Side-chain changes in a minibinder against a methyltransferase

Our target is the methylated-DNA--protein-cysteine methyltransferase from Actiniaria.

Here is its sequence: MDTISSSFYDSPVGTYEVSADKDGILSIKLISKEKIEEHEKTMPSSARKHIQDCLKWMDVYFTDLSKIDKIKSPVLNTARFRHKKFCCHVWKMLLEELHPGQTMSYGEVAKLAGNPKAARAVGMAMKSNPFSIIMPCHRVLSRDGIGNYSSLNGVTTKRWLLEHENVNMEKLH

And here is the starting binder: GPPETLAKMVRIGGEAPSMSIRELRRSIGRALFEIVTFEVLAETADPETRAEIERALPHLEAVLAEMRRILAEKEAAQ

Co-folded model of the target and the binder:
């Protein structure tokens, strides 16, 4: 078992916990205040660079988004999901195609992923996303509006992220 | 509540001219989060609470707009 390390990023929408092992980022998730109180830590050197890369990426995302393409993206460790072929395919596609300020519907994602009938499976992939923000599930919208979001504070966080990215919010509800 | 949040945002907005660009961008992000939180709460709030939010929102948005204007001025000057 590789040693897992965590660190925290204080953002306008709350605190994110960033976890990594030697091979990359394992999760990025918004956490409650109760969980924050437990620790700061020693950071094993094997995970340190991955966490530092991710914290820098998050800082640029939240404070200077126009520069996001000029910095290194963190390495995501998706090894534990390798048996979920469709889910990993969707995630890879979203990382490549869906940039800040752009949106897609669940159906458009399913079509682009090669199976226009797979909107439910796309929904499961979005719900299962362990990499908040970098894996851009907040940019995937329902046909009728903004849709759901699994993160803490749900739709409030999703609305904030979209507005921060300059998505036209007047057509969402 | 909304009166307390508005008072806090007015204080922070008054400090915007003296903030660094980084500090101001972070403060703008926090102000936007407060506004979005009230917008979401108003959708399901009782009528009295919704009315209080609706009275406060234009003022909160004005503070945010002023902070963004100051940010644009600072960015143009660098």
């Amino acid at each position: 078992m590789d040693t897992i390390s965590s660190s925290f990023y204080d953002s306008p929408v709350g605190t994110y916990e960033v976890s990594a092992d030697k091979d990359g980022i394992l999760s990025i998730k918004l956490i409650s205040k109760e969980k924050i109180e437990e620790h700061e830590k020693t950071m094993p050197s094997s995970a340190r660079k991955h966490i530092q890369d991710c914290l820098k990426w998050m800082d640029v995302y939240f404070t200077d988004l126009s520069k996001i393409d000029k910095i290194k993206s963190p390495v995501l460790n998706t090894a534990r999901f390798r048996h979920k072929k469709f889910c990993c395919h969707v995630w890879k596609m979203l990382l490549e195609e869906l940039h800040p300020g752009q949106t897609m519907s669940y159906g458009e994602v399913a079509k682009l992923a090669g199976n226009p009938k797979a909107a439910r499976a796309v929904g499961m992939a979005m719900k299962s996303n362990p990499f908040s923000i970098i894996m851009p599930c907040h940019r995937v919208l329902s046909r009728d509006g903004i849709g759901n979001y699994s993160s803490l504070n749900g739709v409030t966080t999703k609305r904030w992220l979209l507005e921060h990215e300059n998505v036209n919010m007047e057509k969402l509800h | 509540g909304p009166p307390e949040t508005l008072a806090k945002m007015v204080r922070i907005g008054g400090e915007a001219p003296s903030m660094s660009i980084r500090e101001l961008r972070r403060s703008i992000g926090r102000a936007l989060f407060e506004i979005v939180t009230f917008e979401v709460l108003a959708e399901t709030a009782d009528p009295e609470t919704r009315a209080e939010i609706e009275r406060a929102l234009p003022h909160l948005e004005a503070v945010l707009a002023e902070m963004r204007r100051i940010l644009a001025e600072k960015e143009a000057a660098q």

Nothing here has been measured in an assay; the structures and all effects on binding are a model's predictions.

We begin with T37A, and when this change is modeled, the complex is stabilized. Position 37, on the binder's second helix, only grazes the target's T156, whether as threonine or alanine. Elsewhere, the binder's R30 loses a hydrogen bond to the backbone of target S11. These contacts don't explain the gain. We keep A37 in the parent, meaning the best design so far.

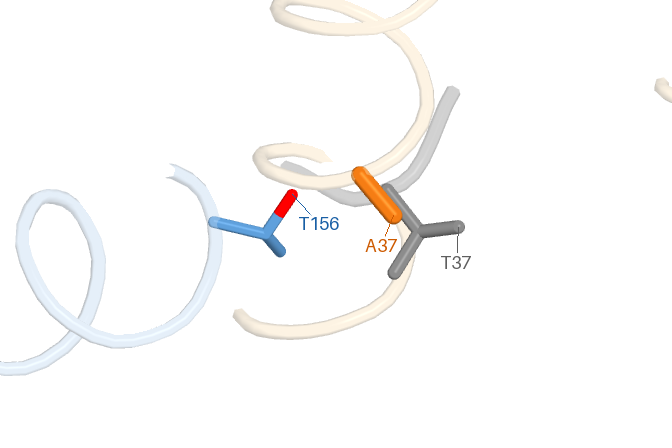
T37A beside target T156, with the old side chain in gray, the new one in orange and the target in blue. Dashes in these pictures mark polar contacts in a single prediction; the discussion ignores those that don't recur across predictions.

Next to the parent, the V36S+V40T variant is predicted to bind far worse. Both valines, a helical turn apart, rest against the target's T156 and R159, and with polar replacements the binder can't be placed reliably. Losing nonpolar contact is a likely cause, though we can't divide the blame between the changes. Both valines stay.

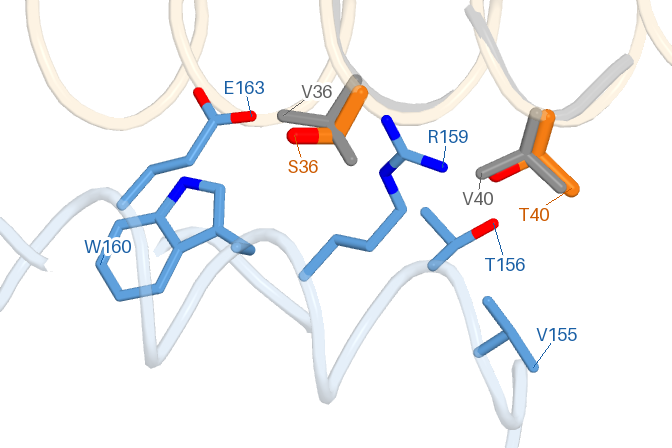
V36S+V40T laid onto the parent's pose, near target T156, R159 and W160.

For R25H, the computed verdict is that binding worsens. The binder's R25 makes a salt bridge with the target's D64 and lies against T63, hydrogen-bonding to its backbone. Histidine is shorter and mostly uncharged, so it probably can't do the same work, although the variant's position is too uncertain to tell. We keep arginine.

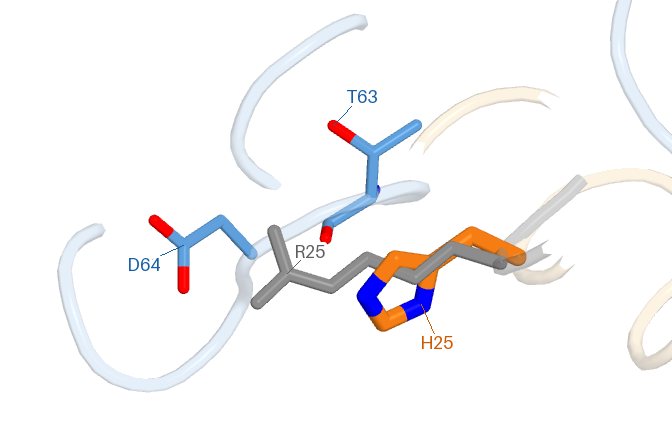
R25H with target T63 and D64.

With R22F, the binder is expected to bind far less readily. Its R22 pairs with the target's D59, and phenylalanine offers that carboxylate neither a charge nor a hydrogen bond. That may account for the loss, but we have no trustworthy structure of the variant. The change is dropped.

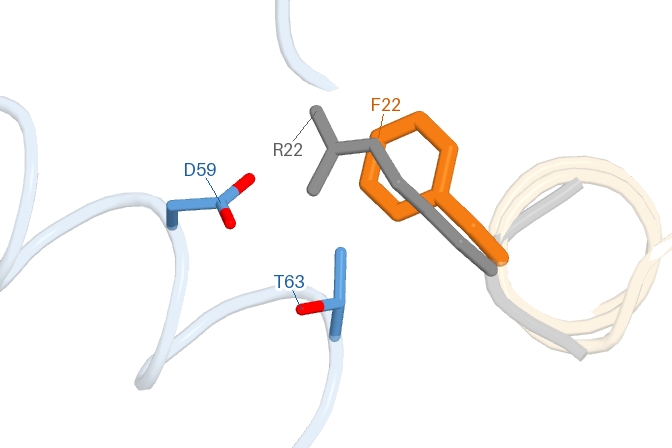
R22F overlaid on the parent's pose, beside target D59 and T63.

Due to V40I, the predicted interaction is severely undermined. The binder's V40 sits against the target's T156 and R159, and isoleucine adds just one carbon. Perhaps there is no room for it, though the new contacts can't be read with confidence. Valine remains.

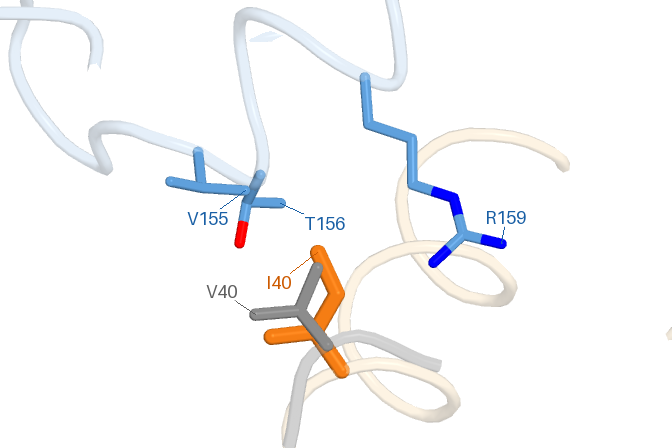
V40I near target V155, T156 and R159.

The predicted affinity conferred by V36I far exceeds that of the parent. Isoleucine keeps the valine's contacts with the target's T156 and R159 and also reaches W160, so the extra carbon seems to fill space beside the tryptophan ring. Elsewhere, binder F33 now meets target N153, and binder E39 gains a salt bridge with target R159. We carry I36 forward.

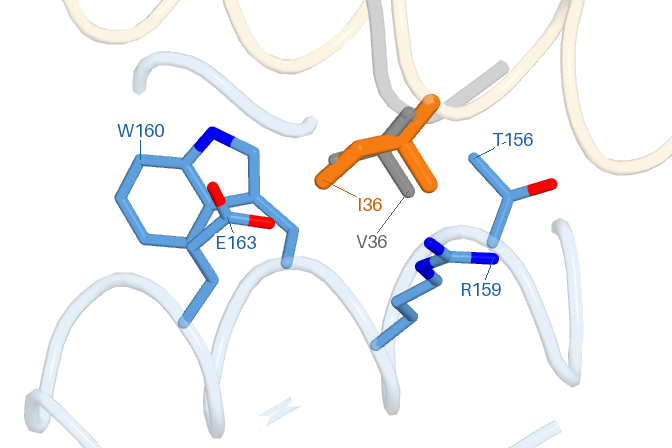
V36I among target T156, R159, W160 and E163.

When F33Y is modeled, the complex is stabilized. The binder's phenylalanine nestles among the target's V13, N153, T156 and W160. Tyrosine preserves the ring's packing with V13, T156 and W160 and turns the N153 contact into a hydrogen bond. Its hydroxyl appears to suit the polar edge of this largely nonpolar patch. Y33 joins the parent.

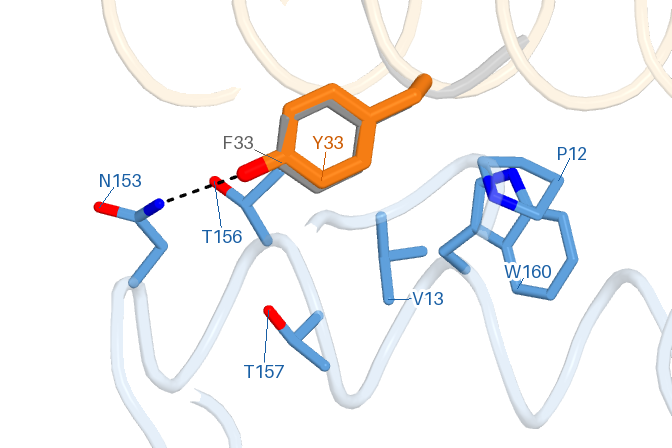
F33Y with target V13, N153, T156 and W160.

Compared with that parent, the E43I variant is predicted to bind worse. The binder's E43 forms a salt bridge with the target's R159, whereas isoleucine finds no lasting partner. Binder V40 also loses touch with R159, which suggests that the glutamate helps hold that long side chain in place. We retain E43.

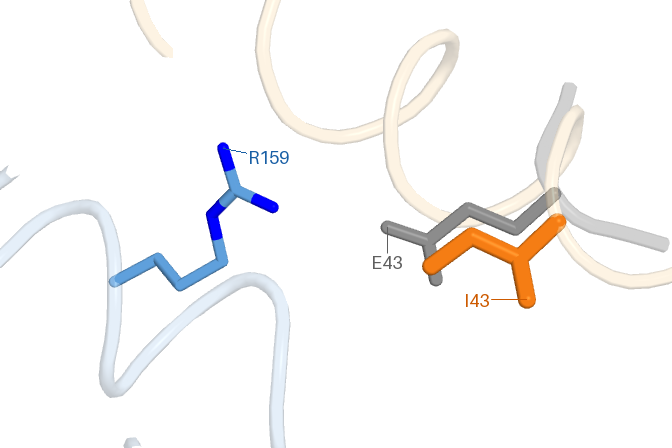
E43I and target R159.

The modeled verdict on R25V is much weaker binding. Valine leans on the target's T63, but the arginine's hydrogen bond to that backbone and its salt bridge with D64 are gone. So is the contact between binder V40 and target R159. A small nonpolar contact seems a poor trade for those polar bonds, and the parent stands.

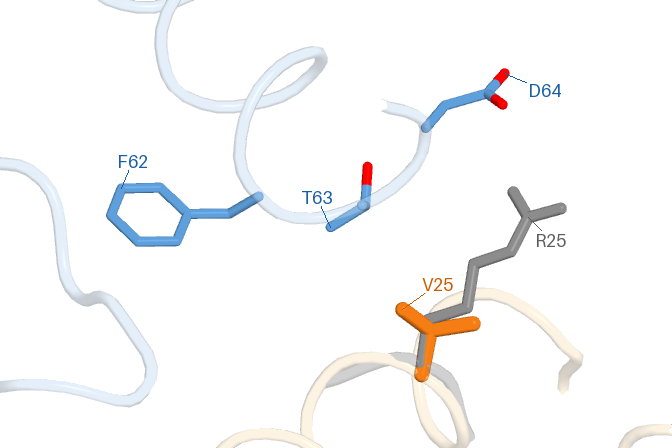
R25V beside target F62, T63 and D64.

Carrying S27E, the binder is expected to bind about as before. Position 27 is on the same helix, but neither serine nor glutamate makes a persistent contact with the target, which is presumably why the added charge matters so little. We stay with serine.

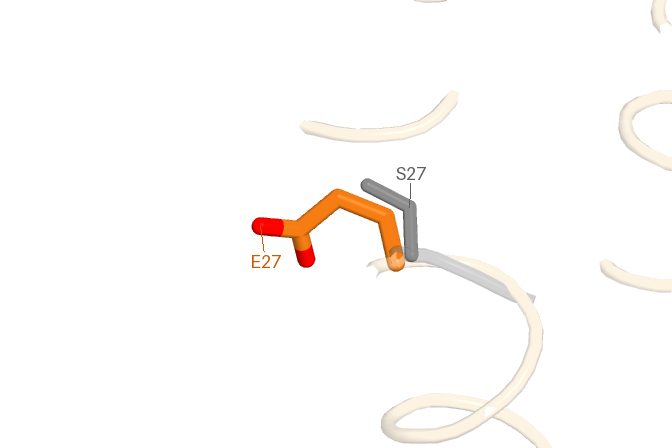
S27E, with no target residue near enough to be drawn.

With R25I, the computed interaction is undermined. Like valine, isoleucine touches the target's T63 while giving up the backbone hydrogen bond and the bridge to D64, and binder V40 again parts from target R159. The penalty is smaller than valine's, a difference the contacts don't explain. R25 stays.

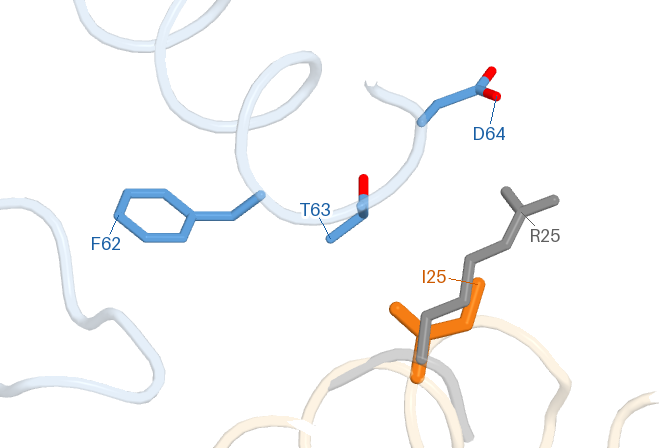
R25I near target F62, T63 and D64.

The affinity predicted for E43Y trails far behind the parent's. Tyrosine gives up the salt bridge with the target's R159 and merely brushes its H173, while binder V40 loses R159 too. As with isoleucine here, the missing negative charge is a plausible cause, and a bulky ring apparently offers no compensation. We leave this change behind.

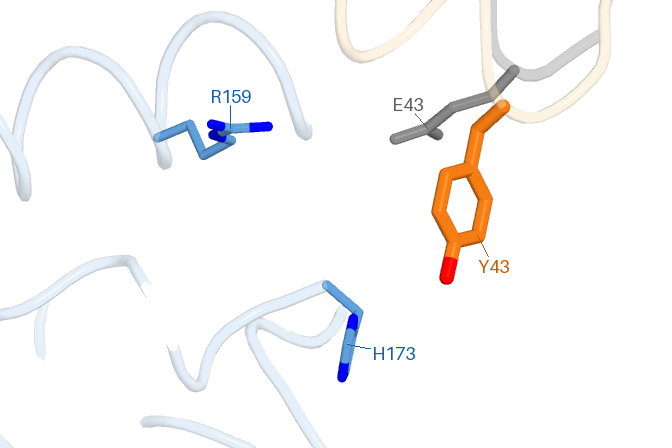
E43Y with target R159 and H173.

When Y33L+I36E is modeled, the complex is strongly destabilized. In the parent, both binder residues press against the target's T156 and W160, and Y33 hydrogen-bonds to its N153. The variant has no dependable placement. It removes the ring and hydroxyl and also puts a charge where a nonpolar side chain sat, so either change could be responsible. Neither is kept.

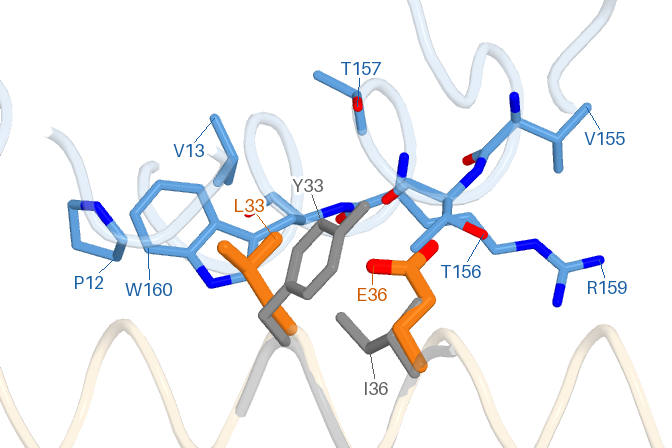
Y33L+I36E laid onto the parent's pose, among target V13, T156, R159 and W160.

Next to the parent, the R25N variant binds far worse in the prediction. Asparagine makes only glancing contact with the target's T63, with no bond to its backbone or to D64. Polarity alone seems insufficient, and arginine's reach and charge are probably what count. The parent is unchanged.

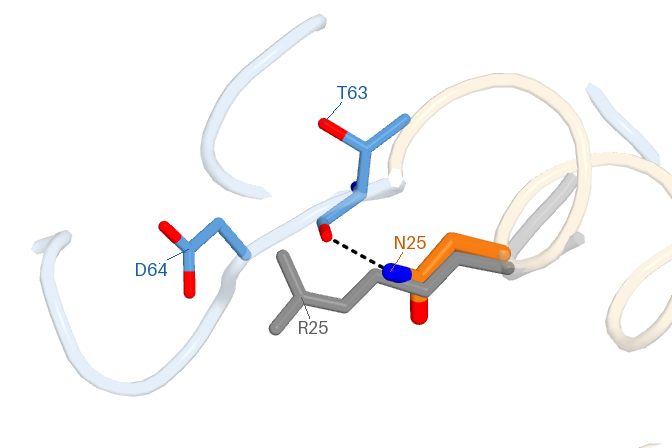
R25N beside target T63 and D64.

For I36E alone, the computed verdict is that binding worsens sharply. Isoleucine fits against the target's T156, R159 and W160, while the glutamate variant can't be positioned with any certainty. You might expect a salt bridge with R159, but this spot seems to need nonpolar surface. The change is damaging enough by itself, which leaves the effect of Y33L unknown. We keep I36.

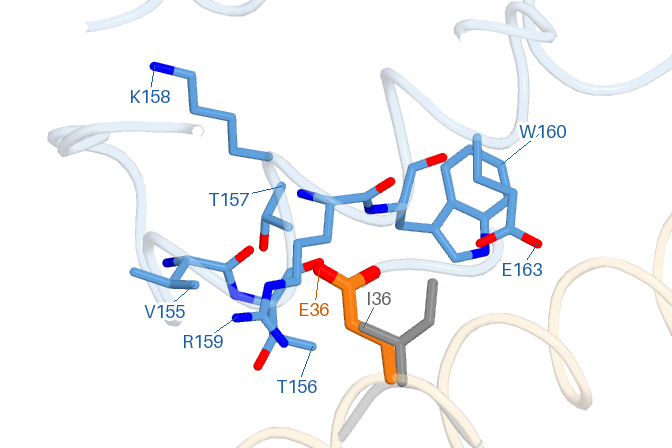
I36E overlaid on the parent's pose, near target T156, R159 and W160.

With R22Y+L32R, the binder is predicted to bind more readily. At position 22, tyrosine exchanges the salt bridge with the target's D59 for a hydrogen bond, and it lies against both D59 and T63. Its hydroxyl offers something the earlier phenylalanine lacks. At position 32, arginine keeps leucine's contacts with the target's W160 and E163 and adds a salt bridge to E163. Neither change is tried alone, so the credit goes to the pair, and we keep both.

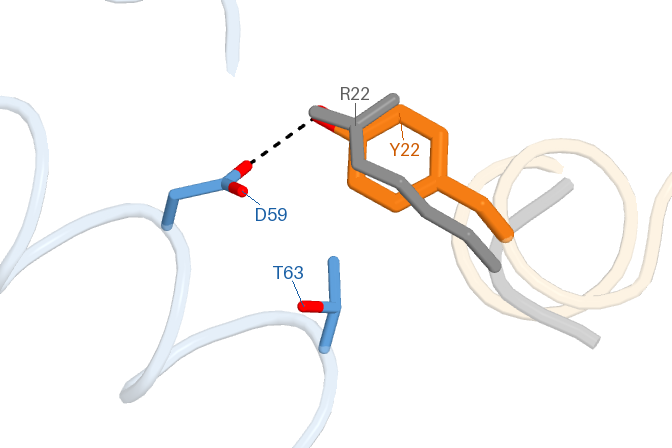
The R22Y change with target D59 and T63.

That gives us the best design of the series, T37A+V36I+F33Y+R22Y+L32R. It is predicted to bind far better than the start, and its interface is modeled with confidence.

Here is its sequence: GPPETLAKMVRIGGEAPSMSIYELRRSIGRARYEIIAFEVLAETADPETRAEIERALPHLEAVLAEMRRILAEKEAAQ

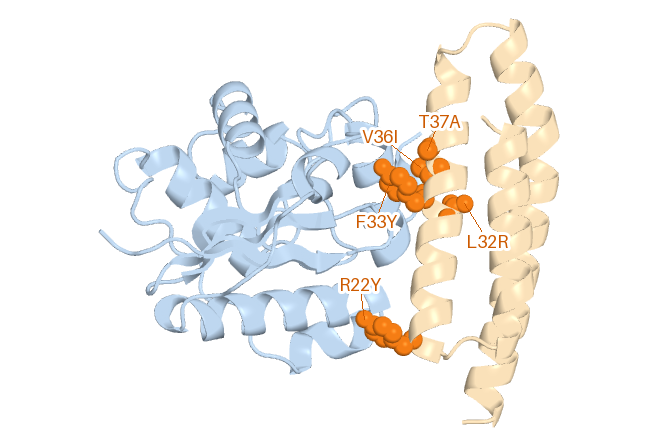
The whole final complex, with the target in pale blue, the binder in pale orange and the side chains that differ from the start as orange spheres.

So what does this target want? The predictions favor a helix with a largely nonpolar center against the target's T156 and W160. On the binder, that means isoleucine at 36 and tyrosine at 33, whose hydroxyl can reach target N153. Nearby, the backbone of binder G29 hydrogen-bonds to target W160. Alanine is preferred to threonine at 37, for reasons that remain unclear.

Around that center, they favor partners for the target's charged and polar groups. Binder Y22 and R32, taken together, serve target D59 and E163. Binder R26 and R30, never varied, both pair with target D10, and binder E39 pairs with target R159. Arginine at 25, valine at 40 and glutamate at 43 beat every replacement tried, although in the final model R25 retains only its bond to the backbone of target T63, and V40 and E43 are no longer among the steady contacts.

The predictions argue against phenylalanine at 22, shorter or uncharged residues at 25, glutamate at 36, small polar residues at 36 and 40 together, and nonpolar or aromatic replacements at 43. And they ask us to judge size position by position, since the same step from valine to isoleucine is strongly favored at 36 and strongly disfavored one turn away, at 40.